# Antibody variants against the helices of tubulin-specific chaperone A

A glutamate projects from a helix of tubulin-specific chaperone A from Trypanosomatidae, just where the CDR-H2 and CDR-H3 loops of an antibody Fv meet this target. Leucines, glutamines and charged side chains fill out the site. All structures here come from models, and every effect on binding is predicted by evaluating them, not measured.

Target: MSTSEGNAANRFAGRVKQAEDPFVKALRIKVNGLKRNMKDLEFAKKEVVCETARLESIRDTNPDRVKQQENVIAEAQMMIPHSENRVRAAIKDLQDFLDTHENDAEEGELMQDARTTLESAQLTLSKQ

Starting Fv: VH: QITLKESGPTLVKPTQTLTLTCTVSGFSLTHYQVHWIRQPPGKALEWLGVIWKSGEKIYNAAFMSRLTITKDNSKNQVVLTMNNMDPVDTATYYCARNGNFRFLPGYWGQGTLVTVSS VL: DIQMTQSPSSLSASVGDRVTITCKASQDIYGNLAWYQQKPGKAPKLLIYDASKRKTGVPDRFSGSGYGTDFTFTISSLQPEDIATYFCQQLGGLRLTFGQGTKLEIK

Folding the sequences together gives this model.
Amino acid sequence: MSTSEGNAANRFAGRVKQAEDPFVKALRIKVNGLKRNMKDLEFAKKEVVCETARLESIRDTNPDRVKQQENVIAEAQMMIPHSENRVRAAIKDLQDFLDTHENDAEEGELMQDARTTLESAQLTLSKQ
Amino acid sequence: QITLKESGPTLVKPTQTLTLTCTVSGFSLTHYQVHWIRQPPGKALEWLGVIWKSGEKIYNAAFMSRLTITKDNSKNQVVLTMNNMDPVDTATYYCARNGNFRFLPGYWGQGTLVTVSS
Amino acid sequence: DIQMTQSPSSLSASVGDRVTITCKASQDIYGNLAWYQQKPGKAPKLLIYDASKRKTGVPDRFSGSGYGTDFTFTISSLQPEDIATYFCQQLGGLRLTFGQGTKLEIK
Repeated sequence: MSTSEGNAANRFAGRVKQAEDPFVKALRIKVNGLKRNMKDLEFAKKEVVCETARLESIRDTNPDRVKQQENVIAEAQMMIPHSENRVRAAIKDLQDFLDTHENDAEEGELMQDARTTLESAQLTLSKQ
Repeated sequence: QITLKESGPTLVKPTQTLTLTCTVSGFSLTHYQVHWIRQPPGKALEWLGVIWKSGEKIYNAAFMSRLTITKDNSKNQVVLTMNNMDPVDTATYYCARNGNFRFLPGYWGQGTLVTVSS
Repeated sequence: DIQMTQSPSSLSASVGDRVTITCKASQDIYGNLAWYQQKPGKAPKLLIYDASKRKTGVPDRFSGSGYGTDFTFTISSLQPEDIATYFCQQLGGLRLTFGQGTKLEIK
């Protein structure tokens, strides 16, 4: 669950909600943002594979639709650079955040996740 | 304090295998990557490869066939192995940790000169 | 692989001079460029990363600029302790490459 607490409300229930450190909250948002952009890139790449395979099926069964399918593939291919750019921007955003909070950063599970996610993102961008 | 120190032989004969050990302190190999870079005397730096926190390895294509990088996280050691050494491999060898959540060598060891000659 | 072409290969300047060194990448590396200083017998020191960001502790006279393929490193007022060889290094891909270096001397 996101730690953004839009409802401070239910204190009458006799429970104390744990406040999340603003640094931890911001770091989680940026790590999750990078993960989402990584998933979008994976989807864009899979879509090109799927639409290319569909072309091979169409060649035999519906040759009149080959041109339309080629256009679908071209559109899917164009999404890859856009998705890569969003991943690059999310990497930079996370890196810049960590730079400005270098003294506030503590080692822990979320910081390890940030390092792992950055590493995975860079590997993915280089495997073209 | 972040430190890296290269150790191993300073003289090898052609065709022998070079093994260098990078001993690190002040950081965990489970959190950071370590690069190997060399510099022939009077020449430019040559990147050899990297071992990432995940254990993934990326090598310079020119050295892939004879280069191995391994690590032991509990011993704080990263090991470079290079087969079939040749006099042109004479260089100062450095290990370096990445810095500032980037994939660049930001903290360098002092380097060790390896001479390859008969 | 991405080649880095650095110029000039050597440079002589006086204390107080503005010094400029350039690097050109063989393909778009965005802002993924670093600058290093290396004094004789010593390991390189990182000065600039992300093309323009100074590493903590690096004096303000050192700066970098550029994006894409063309990058510039500047020493605004050369000091005697700045005698060194300077290298650029790209991170546009996972396989890193360095420029050939610029040997800087004081007249």

HC and LC mark the antibody's heavy and light chains, each numbered sequentially. Unprefixed residues, such as that glutamate, E119, are the target's. Each variant is built on and compared with the working design, the best so far.

## CDR-H2 and the CDR3 loops

Q: What does HC S54Y/LC L94T do to the starting design?

A: It ranks worse. The backbone of HC S54 hydrogen-bonds to E119, while LC L94 rests against Q122, L123 and S126. The variant cannot be placed reliably. Tyrosine may crowd its loop, or threonine may cover the helix less well, but the edits cannot be separated.

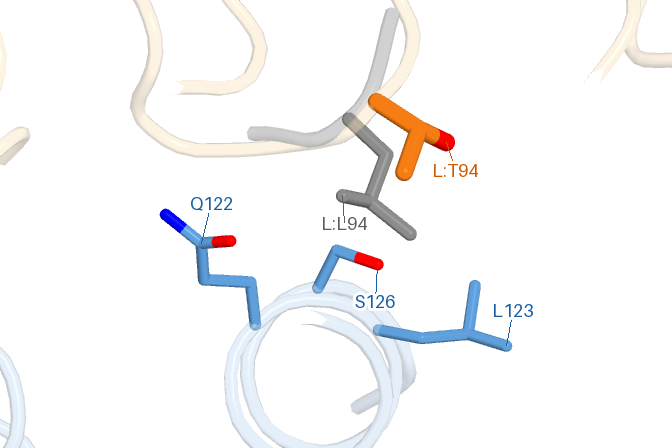
LC L94T beside Q122, L123 and S126, with the old side chain gray, the new one orange and target residues blue. Only one of the repeated predictions is pictured each time, with dashes for its possible hydrogen bonds; the discussion ignores those that don't recur across predictions.

Q: How does HC F101E fare?

A: Computed binding goes down sharply. The phenylalanine lies against L98, M111, R115 and L118, with its backbone bonded to Q95. No dependable structure emerges for glutamate, whose charge is probably costly to bury in this largely nonpolar patch.

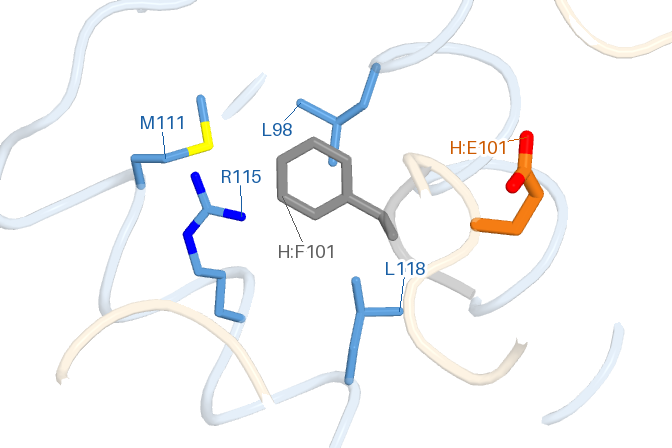
HC F101E, laid onto the earlier design's pose, with L98, M111, R115 and L118.

Q: What about HC S54D?

A: The edit is predicted to be neutral and is not kept. Serine's backbone bond to E119 disappears, and aspartate finds no lasting partner. Elsewhere LC Y49 settles against D99, which may offset the loss.

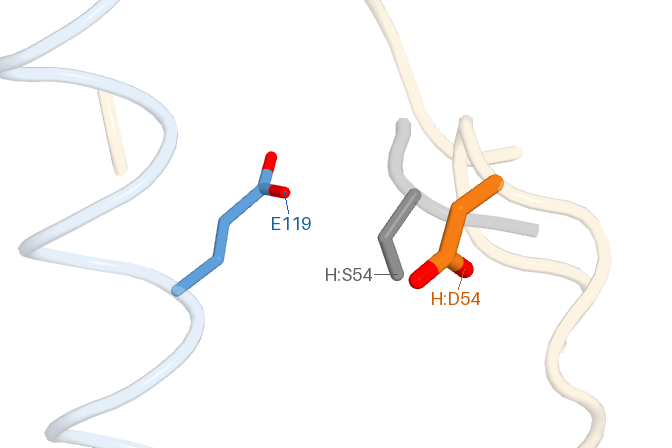
HC S54D near E119.

## The CDR1 loops

Q: What follows from HC H31Y?

A: It is predicted to strengthen binding and enters the working design. Histidine hydrogen-bonds to Q112 and leans on Q112 and R115, whereas tyrosine only lies against Q112. These local contacts do not explain the gain, although LC Y30 acquires a hydrogen bond to R88.

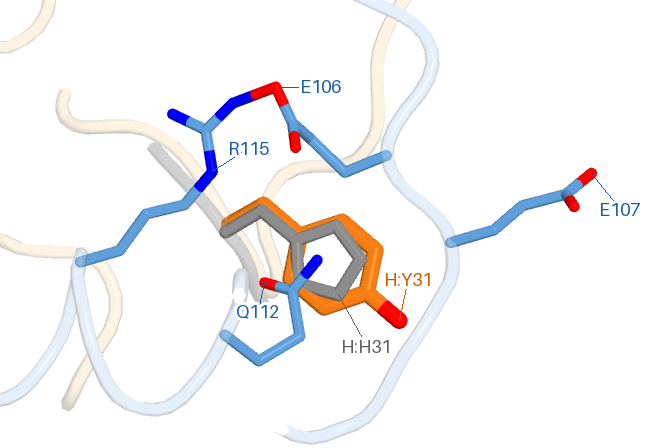
HC H31Y among E106, E107, Q112 and R115.

Q: How does HC Y31H/LC Y30W compare?

A: It ranks far worse, so both tyrosines stay. Histidine regains its bond to Q112, while tryptophan touches R88 without the hydrogen bond of LC Y30. HC F103 also leaves Q122, and LC D50 loses a salt bridge to K92. Undoing the previous gain probably accounts for part of the drop.

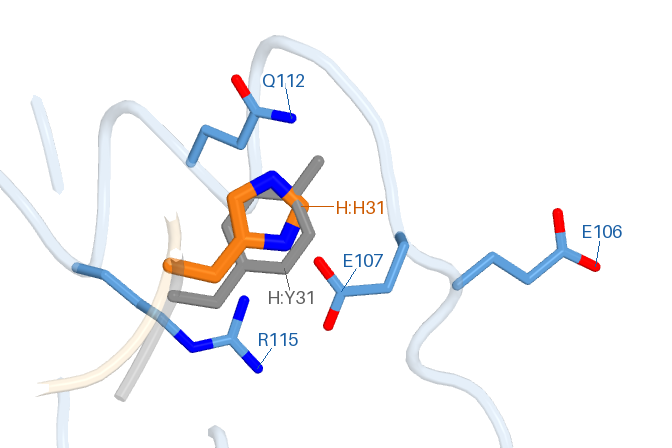
HC Y31H with E106, E107, Q112 and R115.

## CDR-H3 and the neighbouring LC framework

Q: What happens with HC F103S/LC Y49F?

A: The pair is predicted to be strongly deleterious. HC F103 reaches Q122, but the small serine holds no stable contact. Phenylalanine at LC 49 still sits against D99, yet lacks the hydroxyl that bonded to it. Either loss, or both, could be responsible.

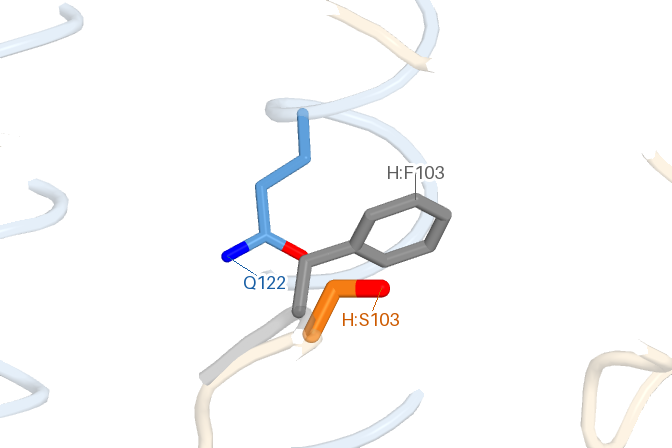
HC F103S near Q122.

Q: Where does HC R102L rank?

A: Far below the working design. Arginine forms salt bridges with D96 and D99, lies along Q95 and hydrogen-bonds to its backbone. The leucine variant has no trustworthy placement, plausibly because an uncharged hydrocarbon side chain cannot satisfy this acidic patch.

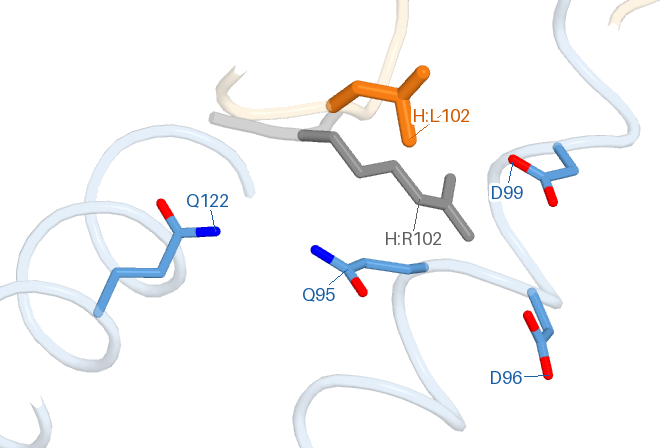
HC R102L, laid onto the earlier design's pose, with Q95, D96, D99 and Q122.

## CDR-H1 and CDR-H2

Q: What is the effect of HC Y31H/HC E56I?

A: Computed binding goes up, and both edits are carried forward. Where tyrosine only touched Q112, histidine contacts and hydrogen-bonds to E107 and Q112. Isoleucine, like the glutamate before it, merely grazes L123. New hydrogen bonds join HC S54 to E119 and the LC G93 backbone to Q122, while HC F101 leaves M111 and LC K53 loses its bridge to D99.

With histidine restored, only HC E56I distinguishes this design from the start. It may help by removing negative charge near E119.

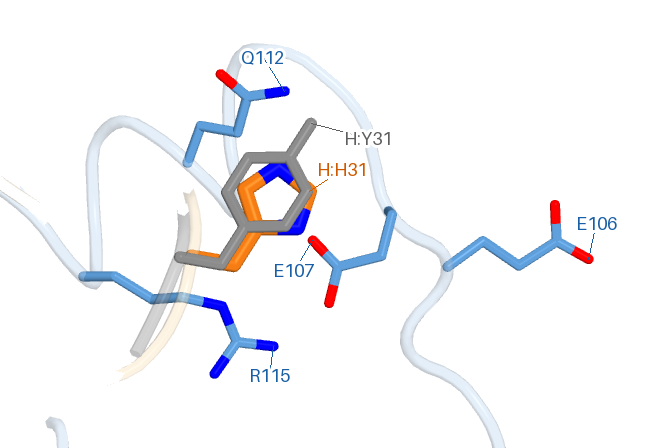
HC Y31H beside E106, E107, Q112 and R115.

Q: And HC W52N?

A: This is predicted to weaken binding greatly. Tryptophan's broad ring spans E119, Q122 and L123. The variant's position is uncertain, but asparagine seems too small and polar to cover that stretch of helix.

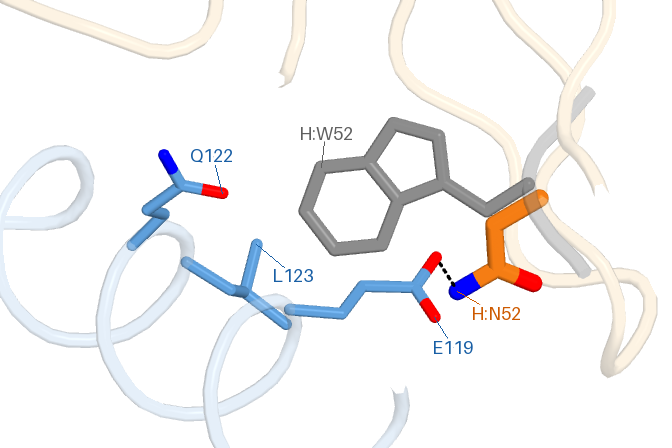
HC W52N facing E119, Q122 and L123.

## The LC beside D99 and R88

Q: How does the framework edit LC Y49H perform?

A: It ranks much worse. Tyrosine presses against D99 and hydrogen-bonds to it, whereas histidine hardly reaches it, presumably because it is shorter. HC F101 regains M111 and HC R102 no longer sits close to the like-charged K92, but neither change rescues the variant.

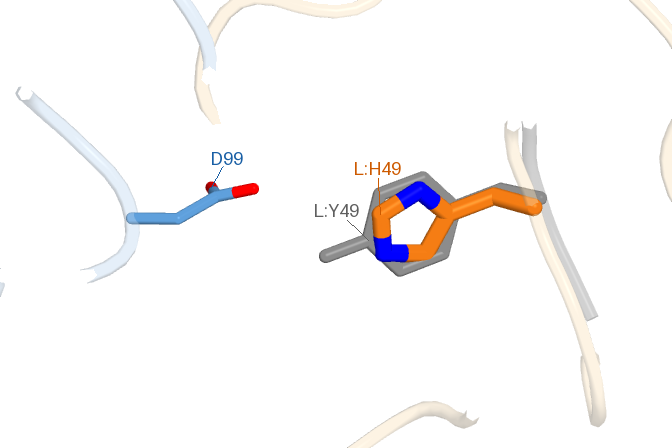
LC Y49H near D99.

Q: What does LC Y30W do alone?

A: Computed binding is essentially unchanged, and tyrosine stays. Tryptophan keeps the contact with R88 but gives up the hydrogen bond, and HC F101 again meets M111. In this background, an aromatic face against the arginine appears sufficient.

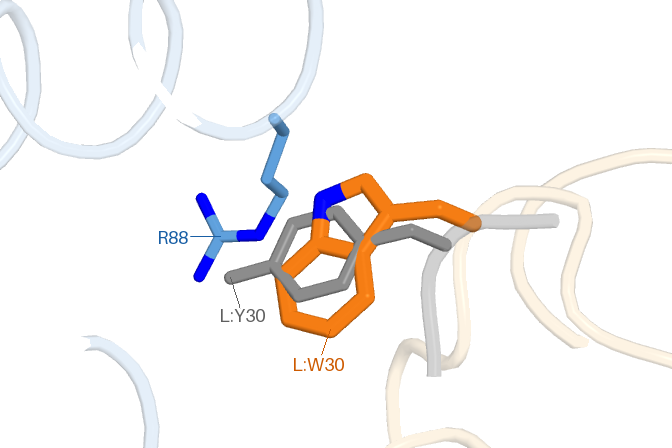
LC Y30W beside R88.

## Around Q122

Q: What comes of HC W52E/LC L94N?

A: A large fall in computed binding. HC W52 covers E119, Q122 and L123, and LC L94 covers Q122, L123 and S126. The variant yields no reliable arrangement. Both edits replace hydrophobic side chains with polar ones, and the new glutamate may also repel E119.

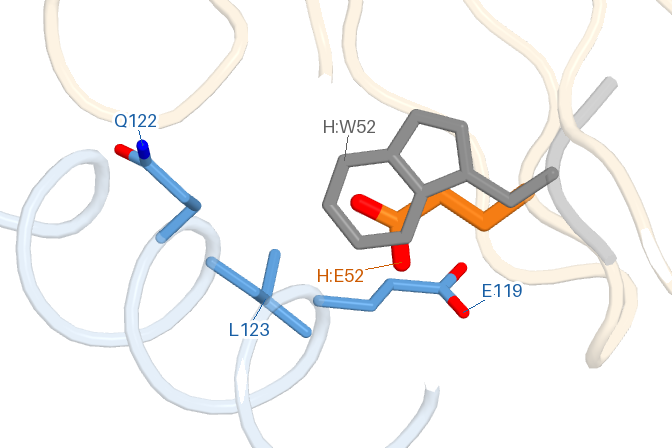
HC W52E with E119, Q122 and L123.

Q: How does the design respond to LC G93N?

A: The edit is predicted to be deleterious. Glycine's backbone hydrogen-bonds to Q122, while asparagine makes no persistent contact. A side chain may disfavor the loop shape that permits the bond. Elsewhere HC F101 gains M111 and L118, but LC K53 approaches the similarly positive K92.

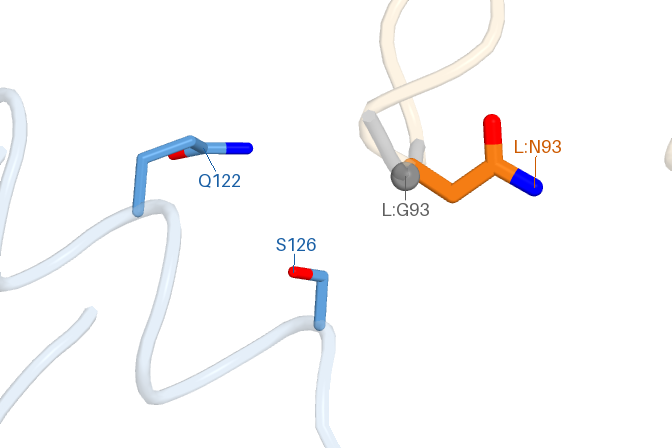
LC G93N near Q122 and S126.

## From CDR-H2 to the CDR3 loops

Q: What does HC K53I change?

A: It is predicted to be beneficial and joins the working design. Isoleucine loses lysine's hydrogen bond to T116 but keeps the packing against R115 and E119 and the backbone bond to E119. Removing a positive charge beside R115 may be the advantage. Nearby, the HC T30 backbone bonds to Q112, HC F101 recovers M111, and HC H31 lies against R115 in place of HC Y32 and HC F101.

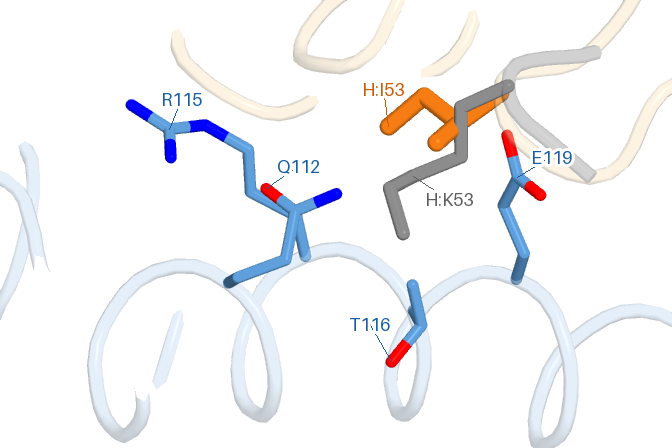
HC K53I among Q112, R115, T116 and E119.

Q: Where does LC L91Y land?

A: It ranks about the same and is not adopted. Leucine and tyrosine both only brush Q122, so the added ring seems to have little to engage.

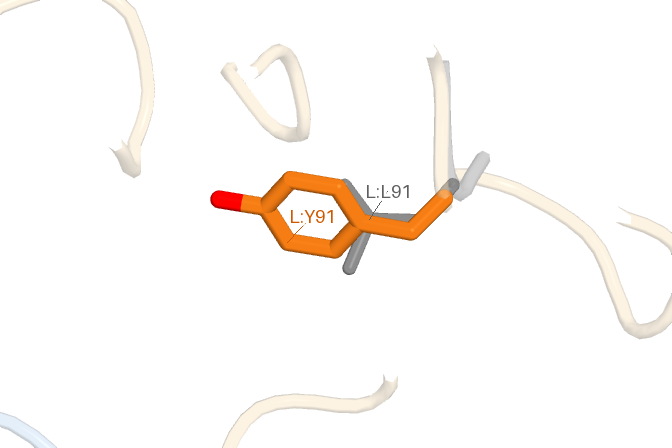
LC L91Y, with no target residue close enough to be drawn.

Q: How does HC F101T turn out?

A: It is predicted to be neutral, so phenylalanine remains. Threonine keeps the backbone bond to Q95 and the contact with L98, exchanging M111 for packing and a hydrogen bond with D99. HC Y32 gains contacts with E107 and R115, and HC I53 with T116, while HC H31 stops resting on R115 and HC W52 on Q122. The gains may balance the losses.

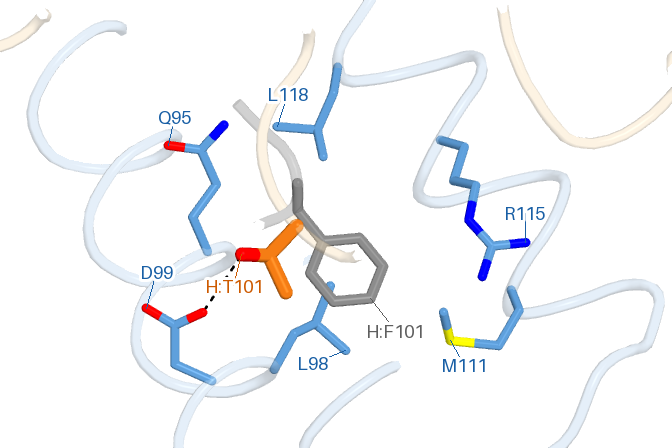
HC F101T with Q95, L98, D99, M111, R115 and L118.

## The whole interface

The best design overall carries HC K53I/HC E56I and ranks far better than the start, with a confidently predicted interface.

Final Fv: VH: QITLKESGPTLVKPTQTLTLTCTVSGFSLTHYQVHWIRQPPGKALEWLGVIWISGIKIYNAAFMSRLTITKDNSKNQVVLTMNNMDPVDTATYYCARNGNFRFLPGYWGQGTLVTVSS VL: DIQMTQSPSSLSASVGDRVTITCKASQDIYGNLAWYQQKPGKAPKLLIYDASKRKTGVPDRFSGSGYGTDFTFTISSLQPEDIATYFCQQLGGLRLTFGQGTKLEIK

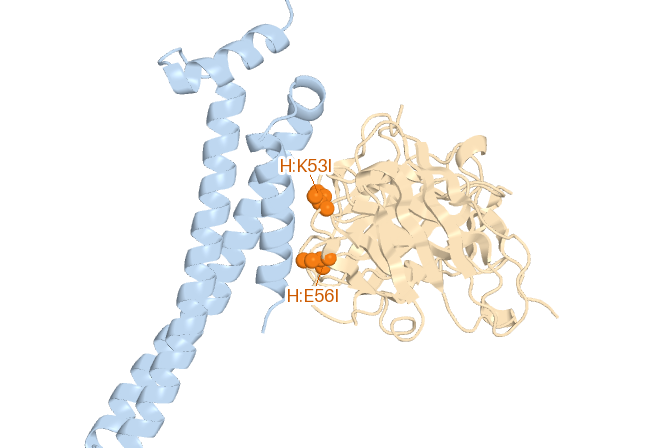
The final complex, with the target pale blue, the binder pale orange and the side chains that differ from the start as orange spheres.

The predictions favor a binder that covers the helix around E119, Q122 and L123 with a large aromatic at HC 52, and meets the acidic D96 and D99 patch with arginine at HC 102 and tyrosine at LC 49. They prefer isoleucine to the original charged residues at HC 53 and HC 56, and glycine to asparagine at LC 93. HC F103 and LC L94 add hydrophobic cover, though neither is tested alone.

HC 101 accepts phenylalanine or threonine, both keeping the backbone bond to Q95, and there is some latitude at HC 54, LC 30 and LC 91. The predictions argue against putting negative charge at HC 101, shrinking HC 52 to a polar residue, shortening LC 49, or removing the positive charge that faces D96 and D99.